# Designing a minibinder against a Veillonella L7Ae family protein

The target, a ribosomal L7Ae/L30e/S12e/Gadd45 family protein from Veillonella: MNEDKILNLLGLAQRAGKVISGDFIVEKAIKRKEPKLVLLAGDCAANNEKKYTQLAETHQIPFHSIANKEALGTAIGKEVRVVVAVLDDGFAKAILKEIDR

The starting design, a 79-residue helical minibinder: SDEEKLKRYKKEFRKLYHYKDRSKEIAKLLKYFKKLLKQAEKLIKSGEGISEDLRSEARELRADIKDAVEALRAKLAAQ

Modelled complex:
């Protein structure tokens, strides 16, 4: 796994308008089956970990824990972010490739 | 309790967020989000009275509120 490359790809996806973030916002999107990939901060609260693990499993969306809240926020030009979702299949596949490496 | 406060603040955030893109009363809505932001910040500063997990959740809520405030400020400036 190359976290720096994953974070760079997230930044590109955000600039292309293909990323959403935030606890409430991503939860709503998952329930509508909109995300192609969900990324959770490795240092999130236990309640958030349980919540998103169950949501991703239920809606069959690829889900991974990476980096931390500060790194995820910085990658997309925002403050701390516990969860981000990639809406574009191309960006999602590129990120998943780097996660699996 | 601080846990009950956080649950109330999250519920209020969801209500306000429902109107974020629908309401024409942007300045009024911004005022409500700013009030909620102060409440979240107060909870974060509770010192030893709040668990690390609960403080982390409060920081996550604060980040979401700040994002909504920024979006509303941009809408207000564009009028």

The target's site combines a helix carrying Asp23, Phe24 and Ile25, a stretch from Asp43 to Asn48 beside Lys69, and a loop from Glu79 to Val82. Binder helix 1 lies against Phe24, while helix 3 runs across the rest.

All structures and outcomes here are computational predictions, with no experiment behind them. Mutations are always in the binder, and each variant is built on the running best and compared with it.

## Helix 1 and the start of helix 3

Problem: What does Arg14→Glu do in helix 1?

Solution: Predicted affinity increases, and this variant becomes the running best. Arg14 touches target Phe24 and forms a salt bridge with target Glu27, but sits near the target's positive Lys51. Glu14 keeps only the Phe24 contact. Relief of charge repulsion may outweigh the lost bridge, though the pose also shifts, costing binder Ser56 its hydrogen bond to target Lys69.

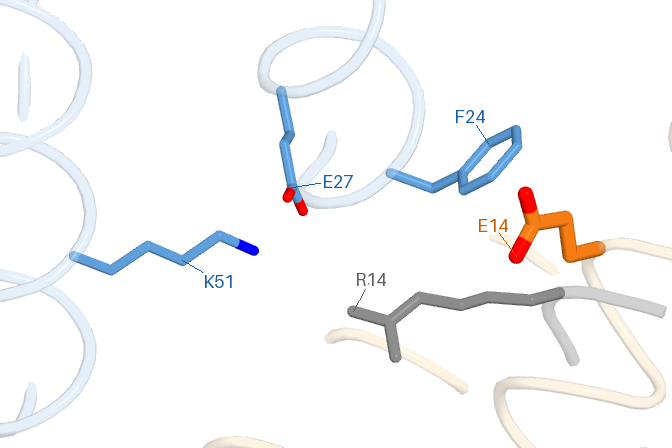
Arg14→Glu beside target Phe24, Glu27 and Lys51, with the old side chain gray, the new one orange and target residues blue. These views use one predicted model apiece and draw its polar contacts as dashes; only those that persist from model to model count as bonds in the text.

Problem: How does Asp53→Asn, early in helix 3, fare?

Solution: It ranks worse and is dropped. Asp53 hydrogen-bonds to the backbone of target Ala46 and rests against target Asn47. The neutral amide yields no reliable pose, so the cause is unclear.

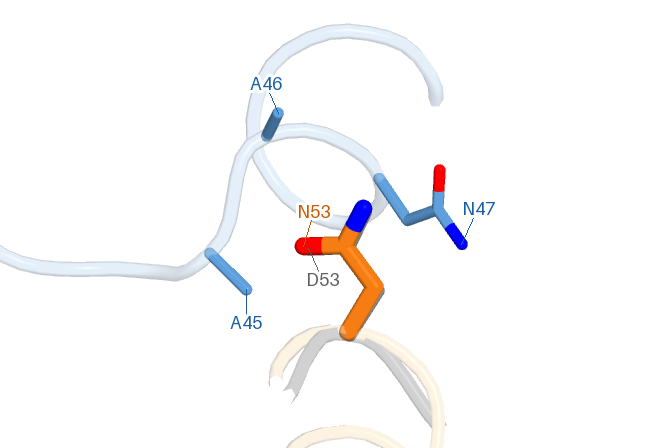
Asp53→Asn overlaid on the earlier pose, near target Ala45, Ala46 and Asn47.

Problem: What happens with Phe13→Glu in helix 1?

Solution: The variant is predicted to bind far more weakly, so Phe13 stays. Its ring lies against target Phe24, and with glutamate no trustworthy complex emerges. A charged group is probably a poor partner for that aromatic surface.

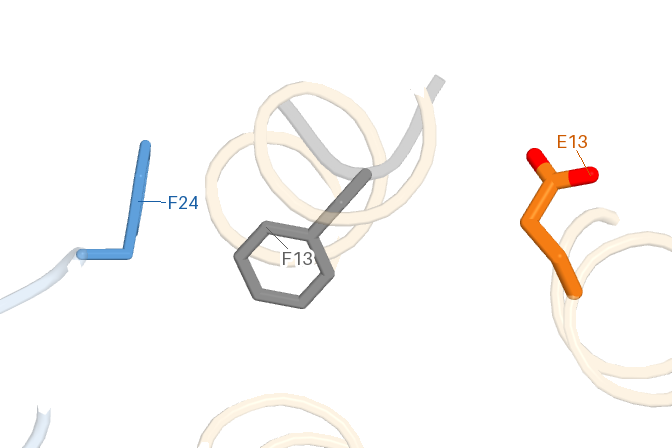
Phe13→Glu overlaid on the earlier pose, beside target Phe24.

Problem: And with Phe13→Leu, which stays hydrophobic?

Solution: This is a poorer predicted binder too, by a smaller margin, and is set aside. Its placement is again uncertain, suggesting that target Phe24 favors a broad, flat ring over just any nonpolar group.

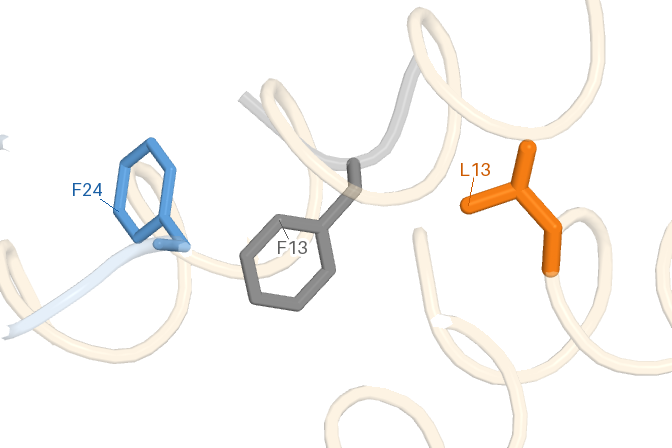
Phe13→Leu overlaid on the earlier pose, beside target Phe24.

## Along helix 3 and its neighbors

Problem: What is the effect of Ala63→Leu in helix 3?

Solution: The modelled interaction gets stronger, and Leu63 joins the running best. Alanine only grazes target Arg81, whereas leucine reaches target Glu79, plausibly covering the nonpolar stem of that side chain. The backbone of binder Asp53 also gains a hydrogen bond to target Asn47.

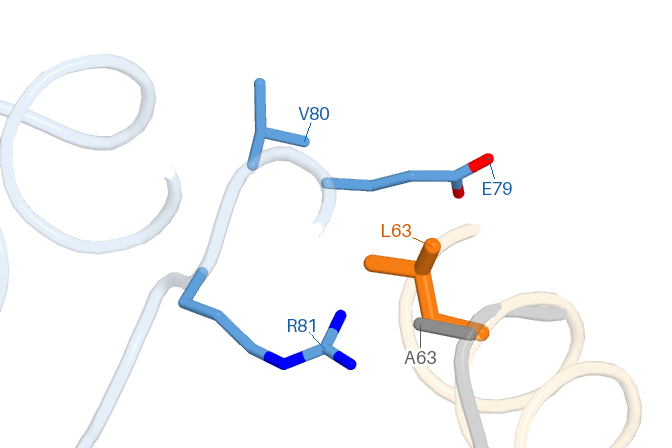
Ala63→Leu beside target Glu79, Val80 and Arg81.

Problem: How does Ser56→Glu, on the same helix, compare?

Solution: Predicted affinity decreases, so serine stays. Glu56 touches target Ala45 and forms a salt bridge with target Lys69. However, serine's hydrogen bond to target Asn48 disappears, as does the bond from binder Asp53's backbone to target Asn47. Here the gains apparently fail to cover the losses.

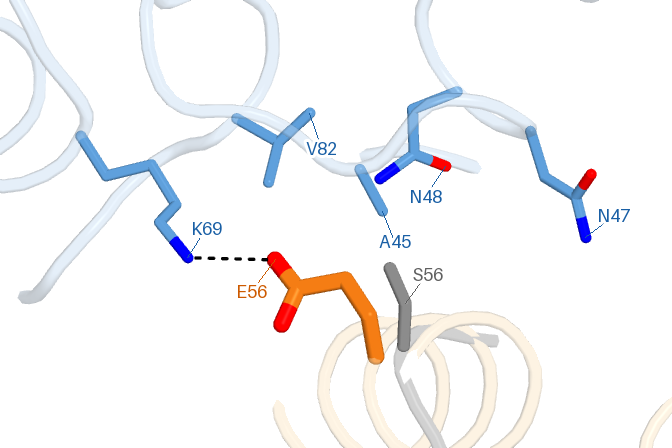
Ser56→Glu among target Ala45, Asn47, Asn48, Lys69 and Val82.

Problem: What comes of combining Phe13→Leu, Tyr17→Glu and Asp53→Lys?

Solution: The variant ranks far worse and is discarded, with no dependable pose. It removes two rings from target Phe24, one of which, Tyr17, also covers target Ile25, and reverses the charge beside target Asn47. Leu13 is unfavorable alone, but the other mutations' shares are unknown.

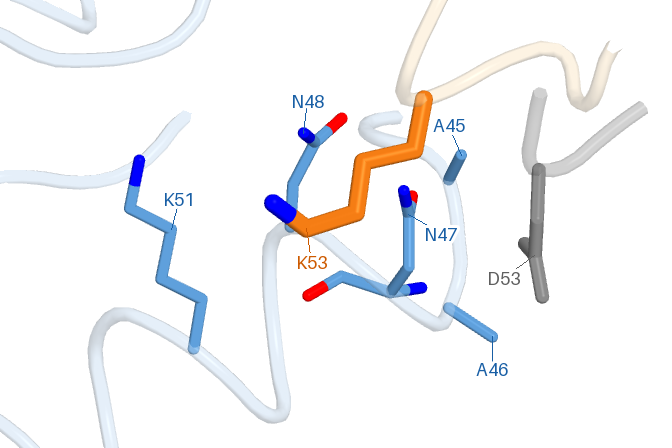
Asp53→Lys overlaid on the earlier pose, near target Ala46, Asn47 and Lys51.

Problem: What about Lys10→Arg in helix 1, Ile50→Met in a loop and Glu60→Asn in helix 3?

Solution: This variant is predicted to bind more tightly, and all three mutations carry forward. Glu60 touches target Asp23 and Val82; Asn60 stays against Asp23 and hydrogen-bonds to target Asn48. Arg10 brushes Asp23, where lysine had no stable contact, and neither residue at position 50 engages the target. Less negative charge around Asp23 may help, but no mutation can be credited individually.

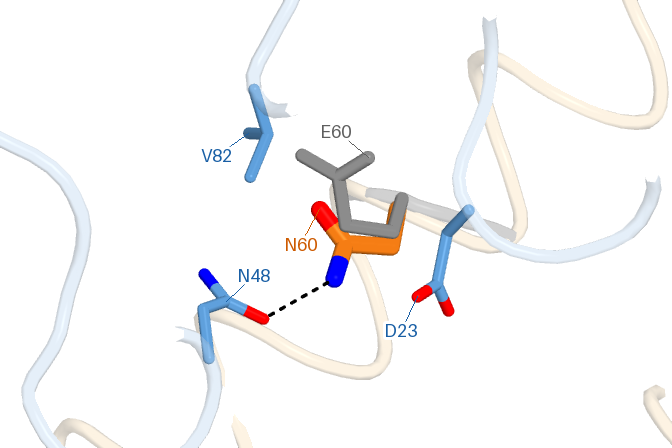
Glu60→Asn near target Asp23, Asn48 and Val82.

Problem: How do Glu48→Lys in the loop, with Leu54→Phe and Ser56→Glu in helix 3, perform?

Solution: Together they make a better predicted binder, which becomes the running best. Glu56 again pairs with target Lys69, but now keeps the hydrogen bond to target Asn48, lies against target Cys44 and Ala45, and bonds to Ala45's backbone. Binder Asp53 trades its own backbone bond for bonds to the backbone of target Ala46 and Asn47, while binder Asn60 and Asp64 each lose a hydrogen bond.

Positions 48 and 54 have no stable target contact before or after. Since Glu56 ranked worse earlier, its value seems to depend on its surroundings, though which change matters is unresolved.

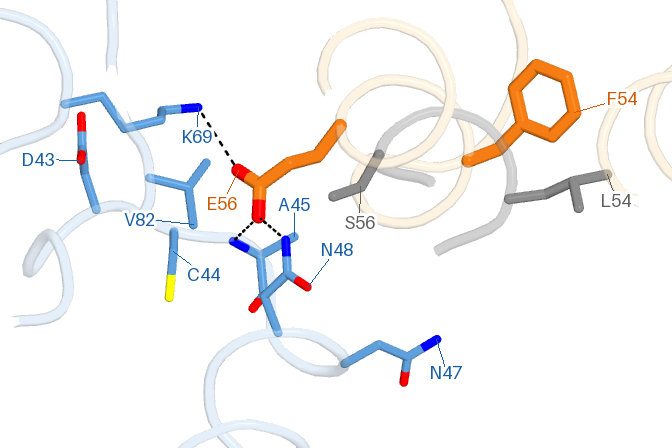
Ser56→Glu and Leu54→Phe, with target Cys44, Ala45, Asn48 and Lys69.

Problem: What follows from Arg10→Val, Glu56→Leu and Asp64→Phe?

Solution: Predicted affinity decreases sharply, and none is kept. In the running best, Arg10 forms a salt bridge with target Asp23, Glu56 forms one with target Lys69, and Asp64 hydrogen-bonds to the backbone of target Phe24. Hydrophobic side chains can do none of this, which may explain why no convincing pose appears.

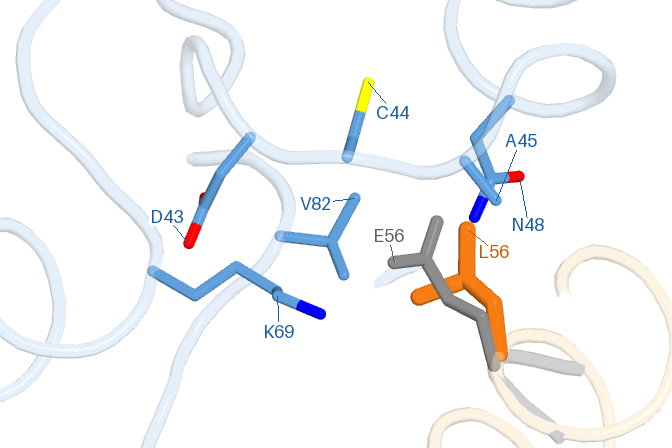
Glu56→Leu overlaid on the earlier pose, near target Cys44, Ala45, Asn48 and Lys69.

## Around target Asn47 and elsewhere on the binder

Problem: What changes with Ala40→Val in helix 2, plus Asp53→Asn and Glu57→Asp in helix 3?

Solution: The ranking holds about level, and the running best stands. Asn53 stays on target Asn47 but loses the bond to target Ala46. Glu57 sits near the like-charged target Asp23, whereas the shorter Asp57 hydrogen-bonds to target Asn47 and Asn48. Position 40 stays off the interface. Gains and losses may simply cancel.

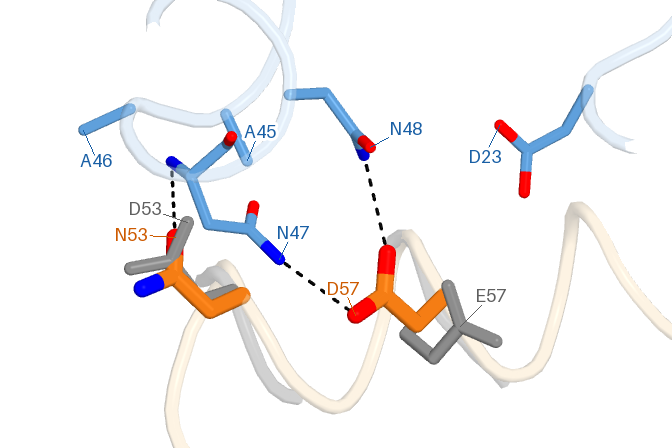
Asp53→Asn and Glu57→Asp near target Asp23, Ala46, Asn47 and Asn48.

Problem: And with Lys7→Ala in helix 1, plus Glu52→Asp and Asp53→Asn in helix 3?

Solution: Predicted affinity is essentially unchanged, so these are not adopted. Position 7 has no stable target contact, and either acid at position 52 only skims target Ala45. Asn53 keeps both bonds to the target's backbone and adds another to Asn47.

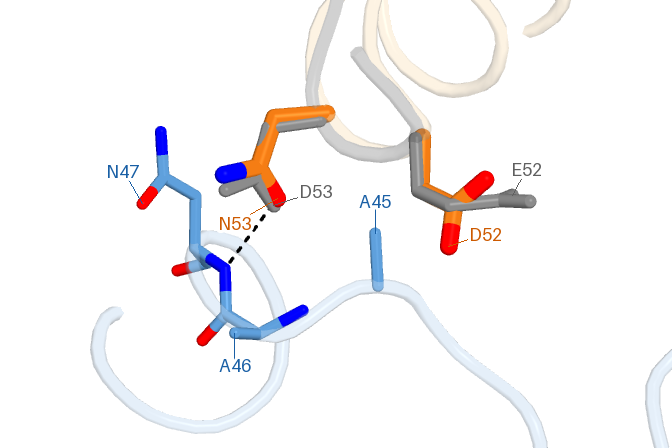
Asp53→Asn and Glu52→Asp near target Ala45, Ala46 and Asn47.

## The Phe24 face and the Glu79 loop

Problem: How does the set Arg10→Ile, Phe13→Thr and Leu63→Ile fare?

Solution: It is a much poorer predicted binder and is rejected, with no reliable placement. It gives up the charge paired with target Asp23 and a ring on target Phe24, and reshapes the side chain against target Glu79. All three newcomers also branch at the beta carbon, which helices tend to disfavor. Their effects cannot be separated.

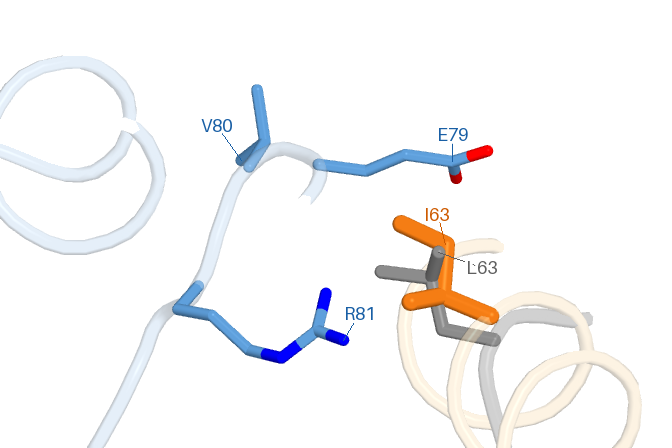
Leu63→Ile beside target Glu79, Val80 and Arg81.

Problem: What do Phe13→Leu, Glu56→Leu and Arg62→Lys do together?

Solution: The modelled interaction gets far weaker, and the running best is retained. The pose is too uncertain to read. Lysine could in principle preserve Arg62's salt bridge with target Glu79, so likelier causes are the missing ring on target Phe24 and the missing carboxylate beside target Lys69.

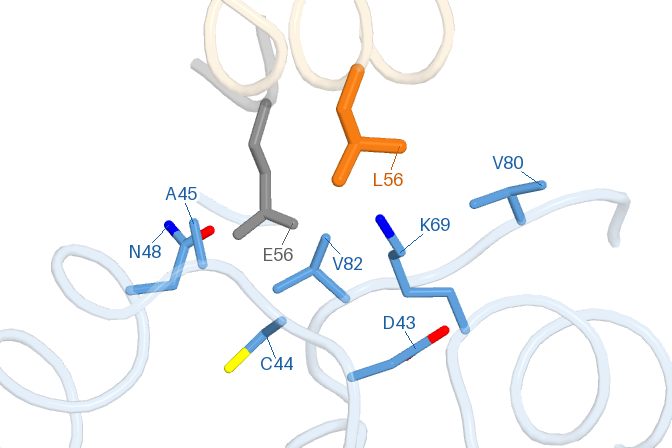
Glu56→Leu near target Cys44, Ala45, Asn48 and Lys69.

## Positions across helices 1 and 3

Problem: What does Asp53→Asn do alone in the current design?

Solution: It ranks about the same and is not taken up. Like aspartate, asparagine bonds to the backbone of target Ala46 and Asn47, and it adds a further bond to Asn47. The charge appears dispensable here, although the same mutation ranked worse in an earlier design.

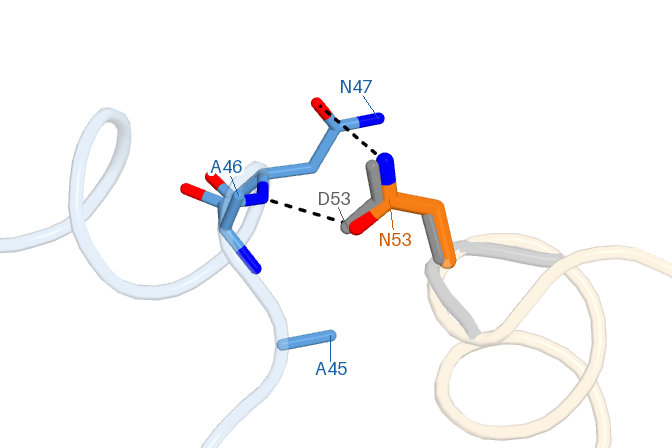
Asp53→Asn beside target Ala45, Ala46 and Asn47.

Problem: What is the result of Lys11→Ala in helix 1?

Solution: Predicted affinity hardly moves, and Lys11 stays. Neither side chain makes lasting contact with the target, which fits the lack of effect.

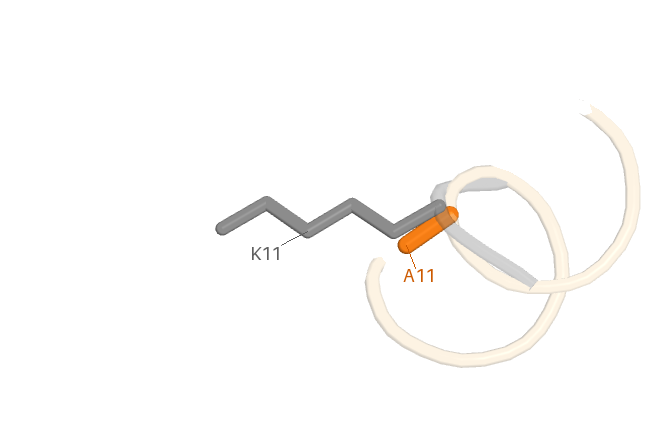
Lys11→Ala, with no target residue close enough to draw.

Problem: How about Glu14→Ser, Glu56→Lys and Asn60→Asp?

Solution: The variant is predicted to bind much more weakly and is abandoned. Without a credible pose, we can only infer why. Lys56 would face the positive target Lys69, Asp60 would face the negative target Asp23, and Ser14 offers less surface to target Phe24.

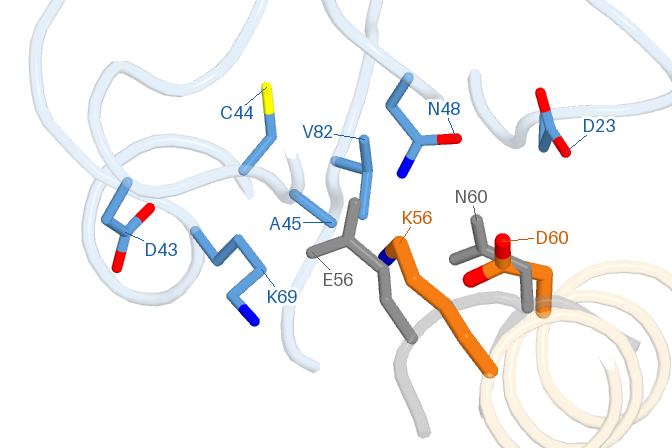
Glu56→Lys and Asn60→Asp near target Asp23, Ala45, Asn48 and Lys69.

Problem: What happens with Phe13→Val alone?

Solution: Predicted affinity decreases steeply, so phenylalanine remains. Valine still touches target Phe24, and binder Arg10 and Leu61 now touch it too. But Arg10 ends up near the like-charged target Lys51, and binder Asn60 leaves target Asp23. The interface seems to rearrange around the smaller side chain without making up for the ring.

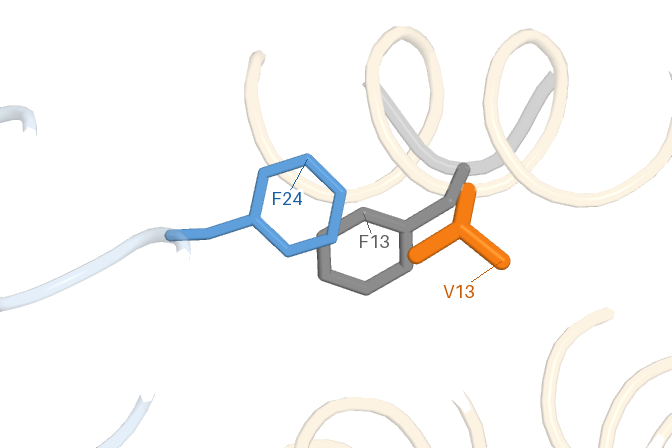
Phe13→Val beside target Phe24.

Problem: What does Asp53→Glu, one carbon longer, do?

Solution: It ranks far worse and is not kept. Glu53 still touches target Asn47 but loses both bonds to the target's backbone. Binder Glu56 also loses its contact with target Cys44 and its bond to target Ala45, although binder Asn60 regains a bond to target Asn48. Given asparagine's tolerance in this design, length probably matters more than charge.

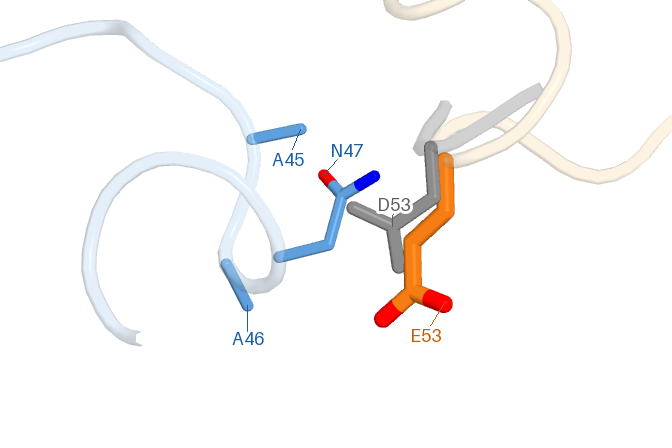
Asp53→Glu beside target Ala45, Ala46 and Asn47.

## What this target wants

The overall best carries Lys10→Arg, Arg14→Glu, Glu48→Lys, Ile50→Met, Leu54→Phe, Ser56→Glu, Glu60→Asn and Ala63→Leu. It ranks far better than the start, and its interface is predicted with confidence.

Its sequence: SDEEKLKRYRKEFEKLYHYKDRSKEIAKLLKYFKKLLKQAEKLIKSGKGMSEDFREEARNLRLDIKDAVEALRAKLAAQ

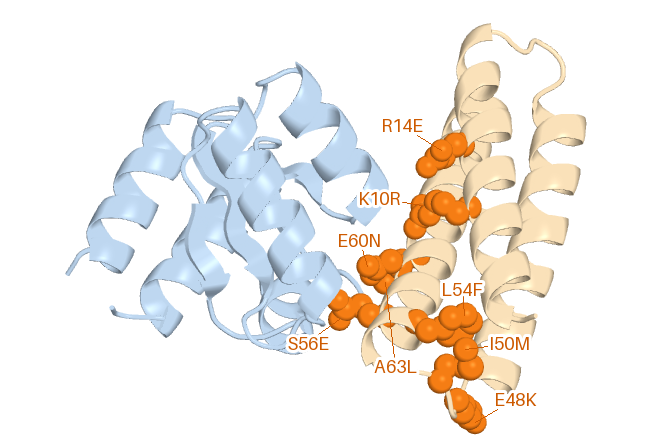
The final complex, with the target pale blue, the binder pale orange and side chains that differ from the start as orange spheres.

On helix 1, the predictions favor aromatic cover for target Phe24. Every variant replacing binder Phe13 ranks worse, and binder Tyr17 extends the cover to target Ile25 and Lys28. Glutamate is preferred to arginine at binder position 14, while binder Arg10 pairs with target Asp23.

Early in helix 3, they favor polar groups that reach the target's backbone. Binder position 53 suits a short side chain: aspartate, or asparagine in the later design. Binder Glu56 links target Ala45, Asn48 and Lys69, though it appears only to pay off in the right surroundings. The neutral binder Asn60 sits against target Asp23.

Further along, they favor leucine over alanine at binder position 63, against target Glu79. Binder Arg62 and Lys66 form salt bridges with that same residue, binder Asp67 pairs with target Arg81, and binder Asp64 bonds to the backbone of target Phe24. None of those four is mutated on its own.

The predictions argue against losing the ring at binder position 13 or lengthening position 53. Less directly, from combined mutations, they also discourage replacing polar contacts with hydrophobic side chains and adding like charges beside target Asp23 or Lys69.